# Fitting a nanobody to the helices of a Rho-GAP domain-containing protein

The target is a Rho-GAP domain-containing protein from Betaproteobacteria, possibly a single domain of it. Its helical site mixes hydrophobic side chains with histidines, amides and charged groups. A binder must therefore cover nonpolar surface without leaving the polar groups it buries short of partners.

Target sequence: MSTAGLFSRTGVRYEVALDVLGAIIAHHSEQIAIERDKPQPDENAIKVAELAKSSLRDLREALEPDDEDGIESVIQRFGQQARDLYASN

Starting nanobody: QVQLQESGGGLVQAGGSLRLSCAGSGRLSDFLSVAWFRQAPGKEREFVSSISMFVGRTVYRDSVKGRFTIARDNAANAVYLQMNSLKPEDTAVYYCAALRATSTDPYWGQGTQVTVSS

Co-folded model of the target and the binder:
Amino acid sequence: MSTAGLFSRTGVRYEVALDVLGAIIAHHSEQIAIERDKPQPDENAIKVAELAKSSLRDLREALEPDDEDGIESVIQRFGQQARDLYASN
Amino acid sequence: QVQLQESGGGLVQAGGSLRLSCAGSGRLSDFLSVAWFRQAPGKEREFVSSISMFVGRTVYRDSVKGRFTIARDNAANAVYLQMNSLKPEDTAVYYCAALRATSTDPYWGQGTQVTVSS
């Protein structure tokens, strides 16, 4: 991909989609660490978060820079969820 | 609020088969993943299988690999668990769980009983 393609609308949206997925993955990593530090960790909550991380990583790895529909679907489906993670407080 | 309903449980002899279904009041393809968990009396709920609703990749606990198959049918708005070569150890209440991207608290169904007699 040329440098101009990397900064095209699709290239910018691709990076946004990857960042959205990365933010949600990082959130689950933090929640797992918090749960594991508890006196009696909830192993099912950890498993659910691990499944979510695995699914998001698979989606992130599968997303191609030229898949405009996939990129926009990620932003639409997960963009608000990622923003909501930072809206607390 | 999404409600999940499992069906297809019952009593079956060892070696037999059952097919569980998970249906939702909302569109299941909107979730990150749908998973099956199970809980036997006196034991903690344990993971059985999951399917990514975006990519379609499947995960199985080791003890059910080769015997259980999870599948989605987006047109029917359902996820299925085909359980073959059932063993008494598979006896449990089976729960469907719909996983949201940002929550560790999935939506849970009410469960369906599976009993495997020896």
């Amino acid at each position: 991909m040329s440098t101009a393609g990397l900064f095209s609308r699709t290239g910018v949206r691709y990076e946004v989609a990857l960042d959205v997925l990365g933010a949600i993955i990082a959130h689950h990593s933090e929640q797992i660490a918090i749960e594991r530090d508890k006196p009696q960790p909830d192993e099912n909550a950890i498993k659910v978060a691990e499944l979510a991380k695995s699914s998001l990583r698979d989606l992130r790895e599968a997303l191609e820079p030229d898949d405009e529909d996939g990129i926009e679907s990620v932003i639409q489906r997960f963009g608000q969820q990622a923003r909501d993670l930072y809206a607390s407080n | 609020q999404v409600q999940l309903q499992e069906s297809g449980g019952g009593l079956v002899q060892a070696g037999g088969s059952l097919r569980l279904s998970c249906a939702g009041s909302g569109r299941l393809s909107d979730f990150l993943s749908v998973a099956w968990f199970r809980q036997a009396p006196g034991k903690e709920r344990e993971f059985v299988s999951s399917i990514s609703m975006f990519v379609g990749r499947t995960v199985y606990r080791d003890s059910v690999k080769g015997r259980f198959t999870i599948a989605r049918d987006n047109a029917a708005n359902a996820v299925y668990l085909q359980m073959n070569s059932l063993k008494p150890e598979d006896t449990a209440v089976y729960y469907c769980a719909a996983l949201r991207a940002t929550s560790t608290d999935p939506y849970w169904g009410q469960g369906t009983q599976v009993t495997v007699s020896s």

Both chains are numbered sequentially, without an antibody numbering scheme. Every structure and every effect of a mutation here comes from computational prediction, not measurement. Each mutant is built on and compared with the reference, the best design so far.

## The loops and the helical face

Changing Asp30 to Asn in CDR1 leaves predicted binding unchanged. The salt bridge with the target's Arg77 becomes a hydrogen bond, so a neutral partner appears to suffice. The reference keeps Asp30.

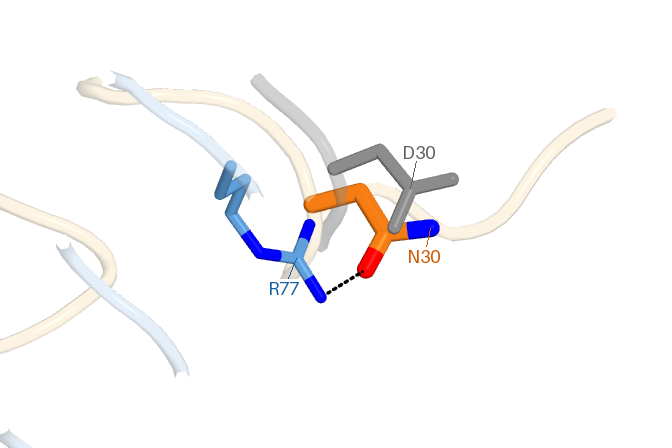
Asp30 to Asn beside target Arg77, with the old side chain gray, the new one orange and target residues blue. The close-ups each come from a single predicted structure, whose polar contacts are dashed; the description keeps to bonds found in a majority of the models.

With Ser103 to Thr in CDR3, the modelled interaction stays about level. Serine grazes the target's His28 and Val48, and threonine only His28, leaving the added methyl little to do. Ser103 stays.

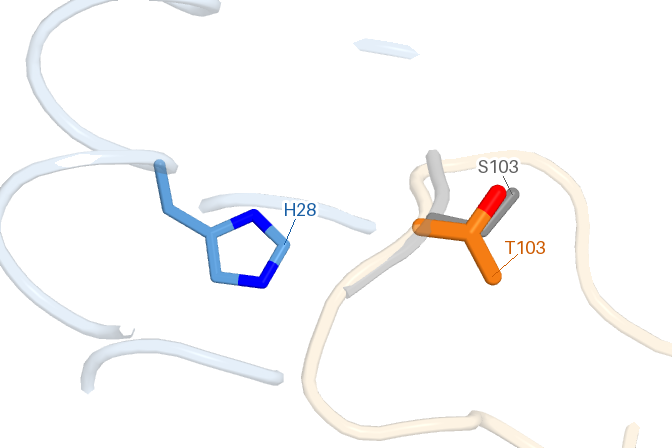
Ser103 to Thr near target His28.

Leu32 to Met with Thr102 to Ile underperforms in silico and is dropped. Met32 still lies against the target's Ala52, Ser55 and Leu56, and Ile102 against its Ile24, Gln81 and Leu85. These unchanged partners neither explain the decline nor show which mutation causes it.

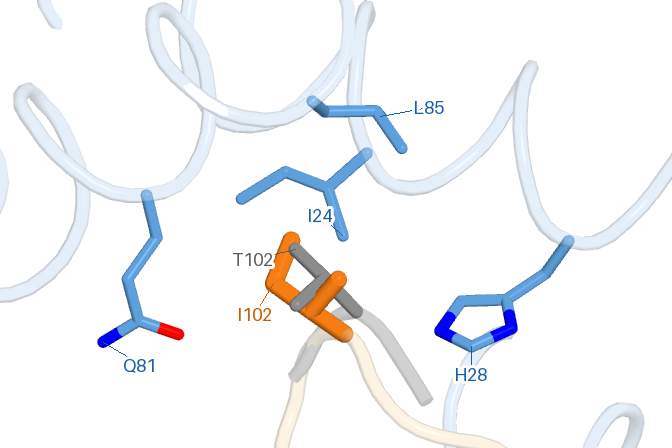
Thr102 to Ile among target Ile24, His28, Gln81 and Leu85.

Ser29 to Pro with Ser50 to Thr makes no appreciable difference to predicted binding. Proline gives up a backbone hydrogen bond to the target's Arg77, while Thr50 in CDR2 still touches its Leu51. The binder's Phe37 also reaches Leu51, and Ser33 loses its hydrogen bond to target Ser55. Gains and losses may cancel, and the reference stands.

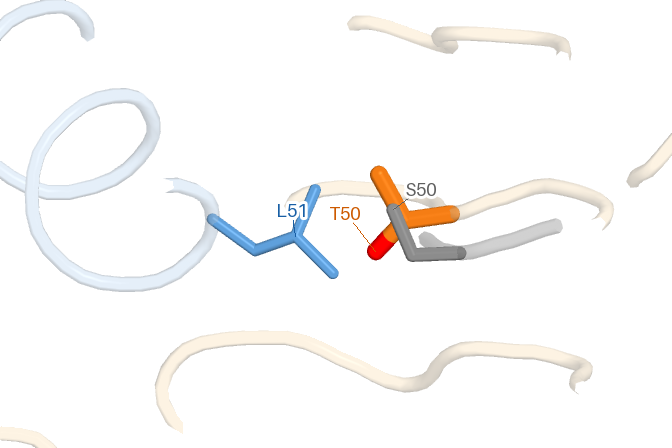
Ser50 to Thr beside target Leu51.

The mutant combining Asp30 to Tyr, Leu32 to Tyr and Phe54 to Ser is predicted to impair binding severely and is discarded. It has no reliable modelled position on the target. In the reference, Leu32 and Phe54 cover hydrophobic residues including the target's Leu56, Leu59 and Phe78. Enlarging one and making the other small and polar may spoil that fit, although the Asp30 salt bridge is removed too.

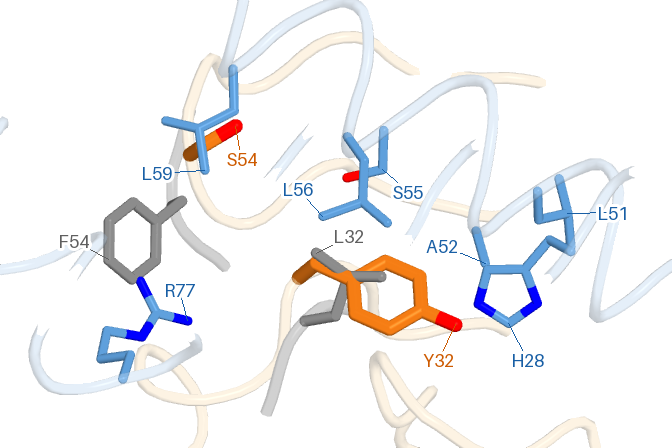
Leu32 to Tyr and Phe54 to Ser, with target His28, Leu51, Ala52, Ser55, Leu56, Leu59 and Arg77.

## Around target Leu51, Ser55 and Asp58

When Ser33 to Val is made alone, the modelled interaction gets stronger. Serine donated or accepted a hydrogen bond at the target's Ser55, whereas valine only brushes Ser55 and Leu51. The binder's Ser52 takes over that bond, and its Leu99 loses contact with Leu51. A nonpolar residue may suit this spot provided a neighbour satisfies the target's hydroxyl. This mutant becomes the reference.

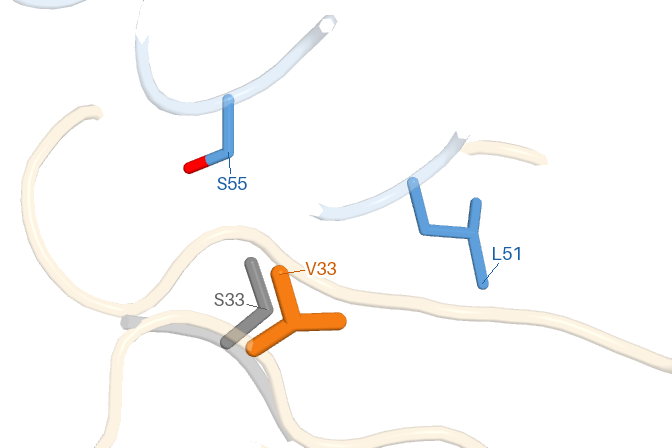
Ser33 to Val near target Leu51 and Ser55.

Arg57 to Lys with Ser103 to Thr performs much like the reference in silico and is not kept. Lysine preserves the salt bridge to the target's Asp58, though not arginine's close packing, suggesting that either cation serves. Thr103 again only skims target His28.

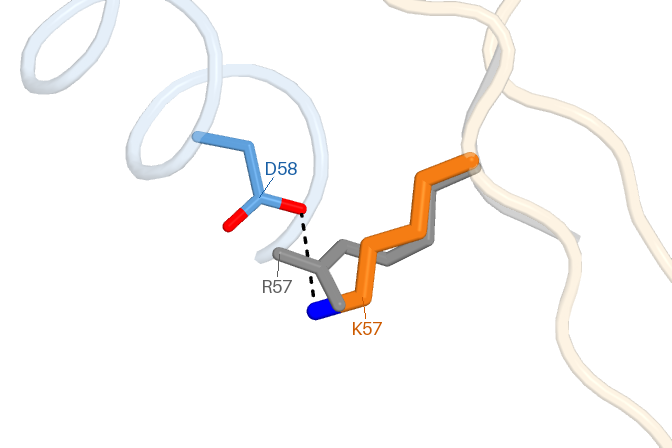
Arg57 to Lys opposite target Asp58.

For Asp30 to Ser, Ser50 to Asn and Pro106 to Thr together, predicted binding is sharply reduced. Ser30 forms no salt bridge with the target's Arg77, while Asn50 and Thr106 retain contact with its Leu51 and Val48, respectively. The binder's Arg45 also loses a backbone hydrogen bond to target Asn44. More polar groups against nonpolar surface, or a CDR3 loosened without proline, could be responsible. The reference is retained.

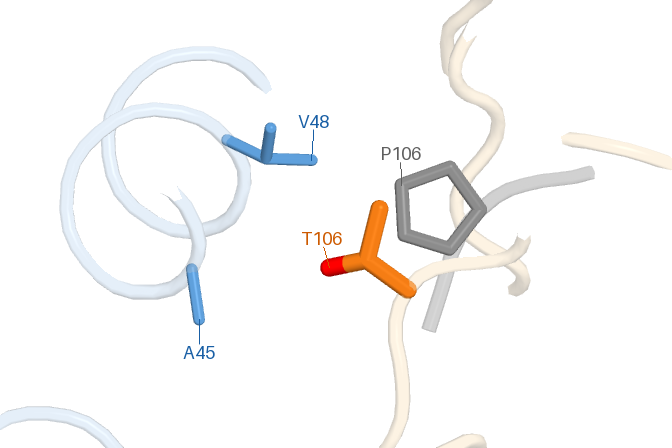
Pro106 to Thr beside target Ala45 and Val48.

## CDR3 and the surface around target His28

Ala101 to Val, on its own, makes the modelled interaction much weaker and is rejected. Valine keeps alanine's contacts with the target's Ile24 and Phe78 and adds Gln81, but the backbone hydrogen bond to His28 disappears. Neighbouring Thr102 loses its contact with Ile24 and its backbone bond to target His27. In this particular loop setting, the branched side chain seems to displace the backbone.

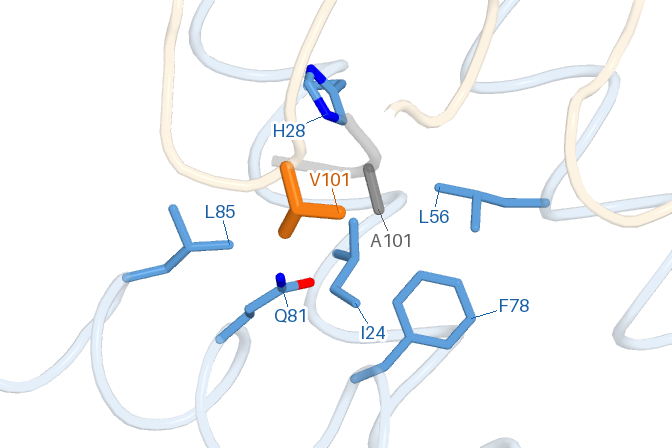
Ala101 to Val among target Ile24, His28, Leu56, Phe78, Gln81 and Leu85.

Phe54 to Ile, Ala101 to Lys and Thr102 to Val together outperform the reference in silico and are carried forward. Position 54 shifts from the target's Arg77 and Phe78 to Ser55, Leu56 and Leu59, and the binder's Leu32 now reaches Phe78. Lys101 makes only glancing contact with target His28, while Val102 leaves Ile24, Gln81 and Leu85 to rest against His27 and His28.

The Asp30 salt bridge goes, but the backbone of the binder's Phe31 bonds to Arg77, and Val33 meets target Ala52. Better hydrophobic packing may outweigh the lost polar contacts, though no single mutation can be credited.

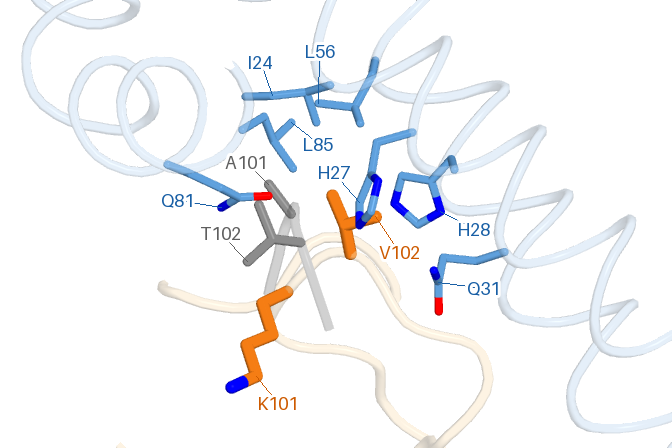
Thr102 to Val and Ala101 to Lys, with target Ile24, His27, His28, Gln31, Leu56, Gln81 and Leu85.

Combining Val55 to Leu, Leu99 to Phe and Thr104 to Asp greatly reduces predicted binding, so the reference stands. The mutant cannot be placed with confidence. In the reference, Val55 touches the target's Asp58 and Leu59, Leu99 its Val48 and Ala49, and Thr104 its Gln31, Ile32 and Glu35. Crowding by the larger residues and repulsion between Asp104 and Glu35 are both plausible.

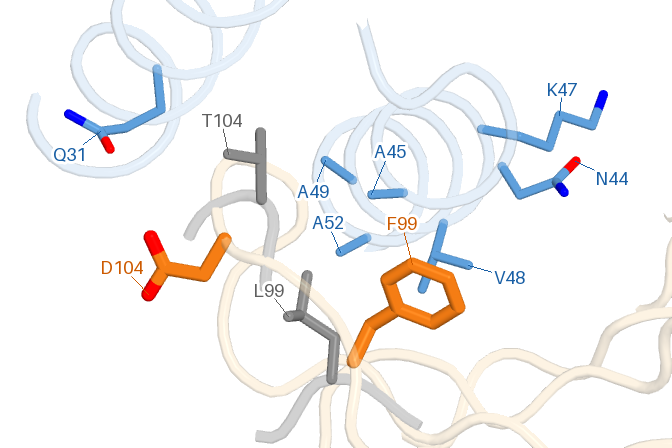
Thr104 to Asp and Leu99 to Phe overlaid on the reference pose, with target Gln31, Asn44, Ala45, Lys47, Val48, Ala49 and Ala52.

Ala97 to Ile with Leu99 to Phe underperforms by a wide margin in silico and is set aside. Ile97 presses against the target's Val48, which alanine only grazed, and Phe99 trades Ala49 for His28 and Ala52 while keeping Val48. Elsewhere, the binder's Asp30 backbone, Ser50 and Ile54 lose contact with Arg77, Leu51 and Ser55, respectively. Added bulk here may lever the other loops away.

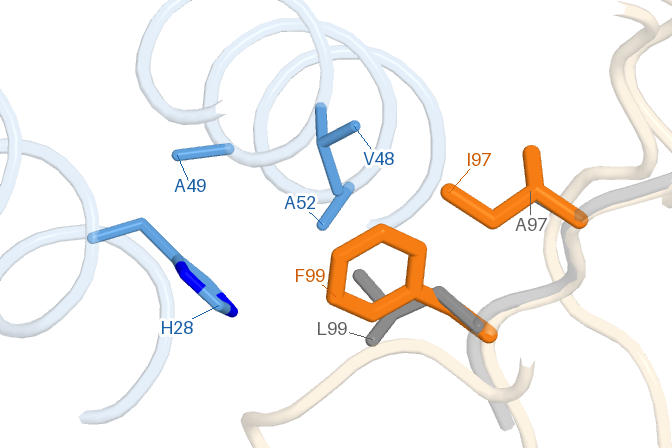
Leu99 to Phe and Ala97 to Ile, with the old binder overlaid on the new pose, near target His28, Val48, Ala49 and Ala52.

## Loop contacts across the site

With Phe31 to Gln and Ser50 to Met, the modelled interaction gets far weaker, and neither mutation is kept. The nanobody adopts a different pose. Position 31 loses its backbone bond to the target's Arg77, and Met50 meets Glu15 instead of Leu51. Methionine may be too long for its original niche, or Phe31 may help shape CDR1.

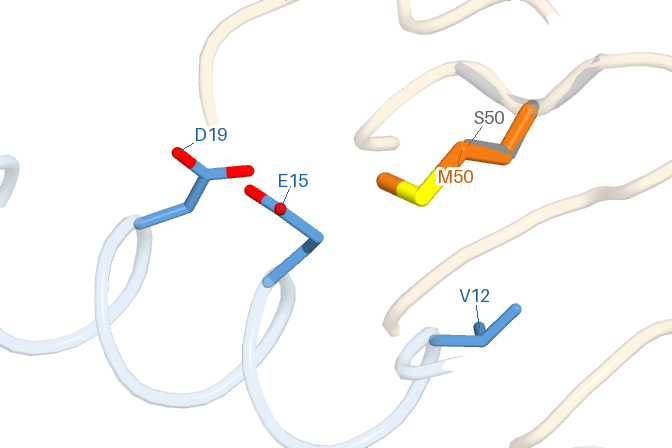
Ser50 to Met, with the old binder overlaid on the new pose, near target Val12, Glu15 and Asp19.

Arg100 to Gly with Lys101 to Val is predicted to improve binding and becomes the reference. Arg100 had no consistent target partner, and glycine lightly touches His28. Unlike lysine, Val101 nestles against the target's Ile24, Phe78 and Gln81 and forms a backbone hydrogen bond to His28. Val102 exchanges its packing against the histidines for a backbone bond to His27, and the binder's Leu32 and Leu99 both reach His28.

Valine at 101 thus coexists with the backbone bonds that it cost earlier. Glycine's flexibility may allow this, but positions 54 and 102 also differ from that earlier mutant.

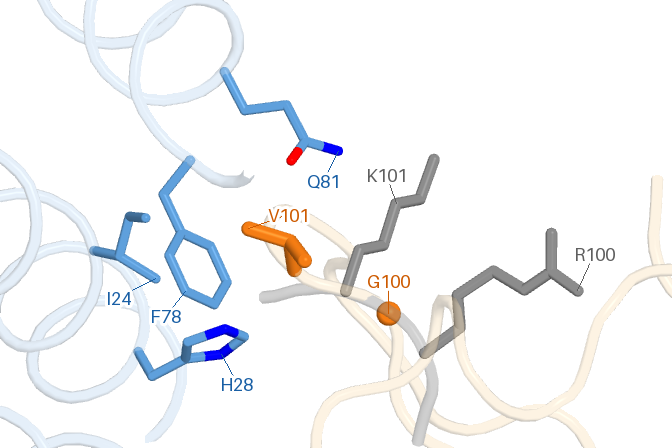
Lys101 to Val and Arg100 to Gly beside target Ile24, His28, Phe78 and Gln81.

Predicted binding falls steeply with Leu32 to Tyr, Ser50 to Glu and Val102 to Ile, leaving the reference in place. No dependable complex emerges. Tyrosine may overfill the space that Leu32 occupies among the target's His28, Ala52, Leu56 and Phe78. Glu50 would bring a charge near its Leu51, and Ile102 would add bulk near Gln81 and Leu85. These possibilities cannot be separated.

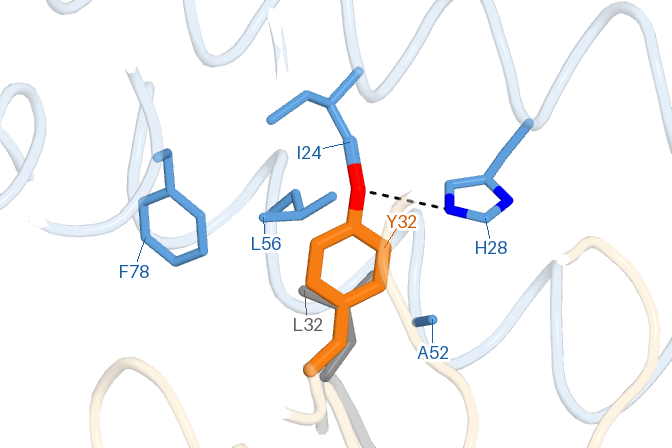
Leu32 to Tyr among target Ile24, His28, Ala52, Leu56 and Phe78.

Ser52 to Thr with Ser103 to Arg is predicted to impair binding heavily and is not adopted. Thr52 touches the target's Ser55 without serine's hydrogen bond, and Arg103 merely skirts His28, losing the backbone bond to His27. The binder's Ile54 and Val55 also shed contacts along the Ser55 helix. New contacts from its Arg57, Gly100 and Thr104 apparently do not compensate.

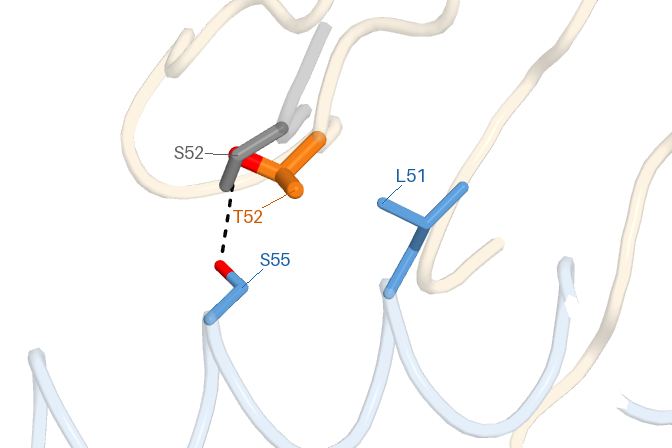
Ser52 to Thr beside target Leu51 and Ser55.

## The assembled interface

The best design carries Ser33 to Val, Phe54 to Ile, Arg100 to Gly, Ala101 to Val and Thr102 to Val. It far outperforms the starting nanobody in silico, with a confidently predicted interface.

Final sequence: QVQLQESGGGLVQAGGSLRLSCAGSGRLSDFLVVAWFRQAPGKEREFVSSISMIVGRTVYRDSVKGRFTIARDNAANAVYLQMNSLKPEDTAVYYCAALGVVSTDPYWGQGTQVTVSS

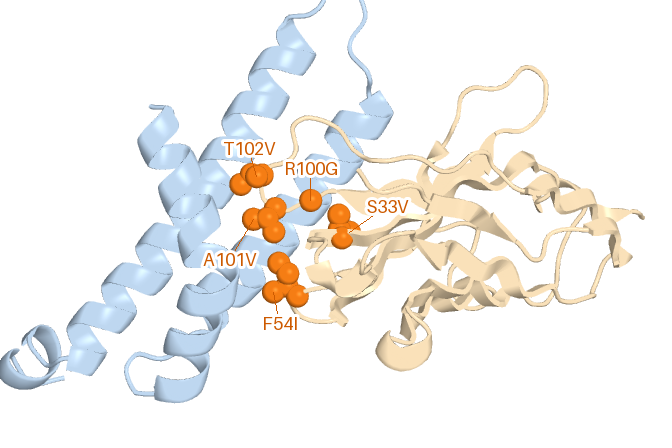
The whole final complex, with the target pale blue, the binder pale orange and side chains that differ from the start as orange spheres.

The predictions favor moderately sized aliphatic side chains on the target's hydrophobic surface. The binder's Leu32, Val33, Ile54 and Val55 together cover Ala52, Leu56, Leu59 and Phe78. Its Val101 and Val102 cover Ile24, Gln81 and Leu85, with Val101 favored only in the remodelled loop containing Gly100. Leu99, Pro106 and the framework residues Phe37 and Phe47 cover the stretch around target Val48 and Leu51.

The favored polar contacts come from the binder's Ser52 to target Ser55, the CDR1 backbone to Arg77, and the backbone of residues 101 to 103 to His27 and His28. A salt bridge from position 30 appears dispensable.

The predictions argue for keeping position 50 small and uncharged, and against Met or Tyr at 32, added bulk at 97 and 99, Ile at 102, or replacing both Ser52 and Ser103. Further acidic residues near target Glu35, already close to the binder's Asp105, also look risky. These cautions come from combined mutations, so the blame on any one position remains an inference.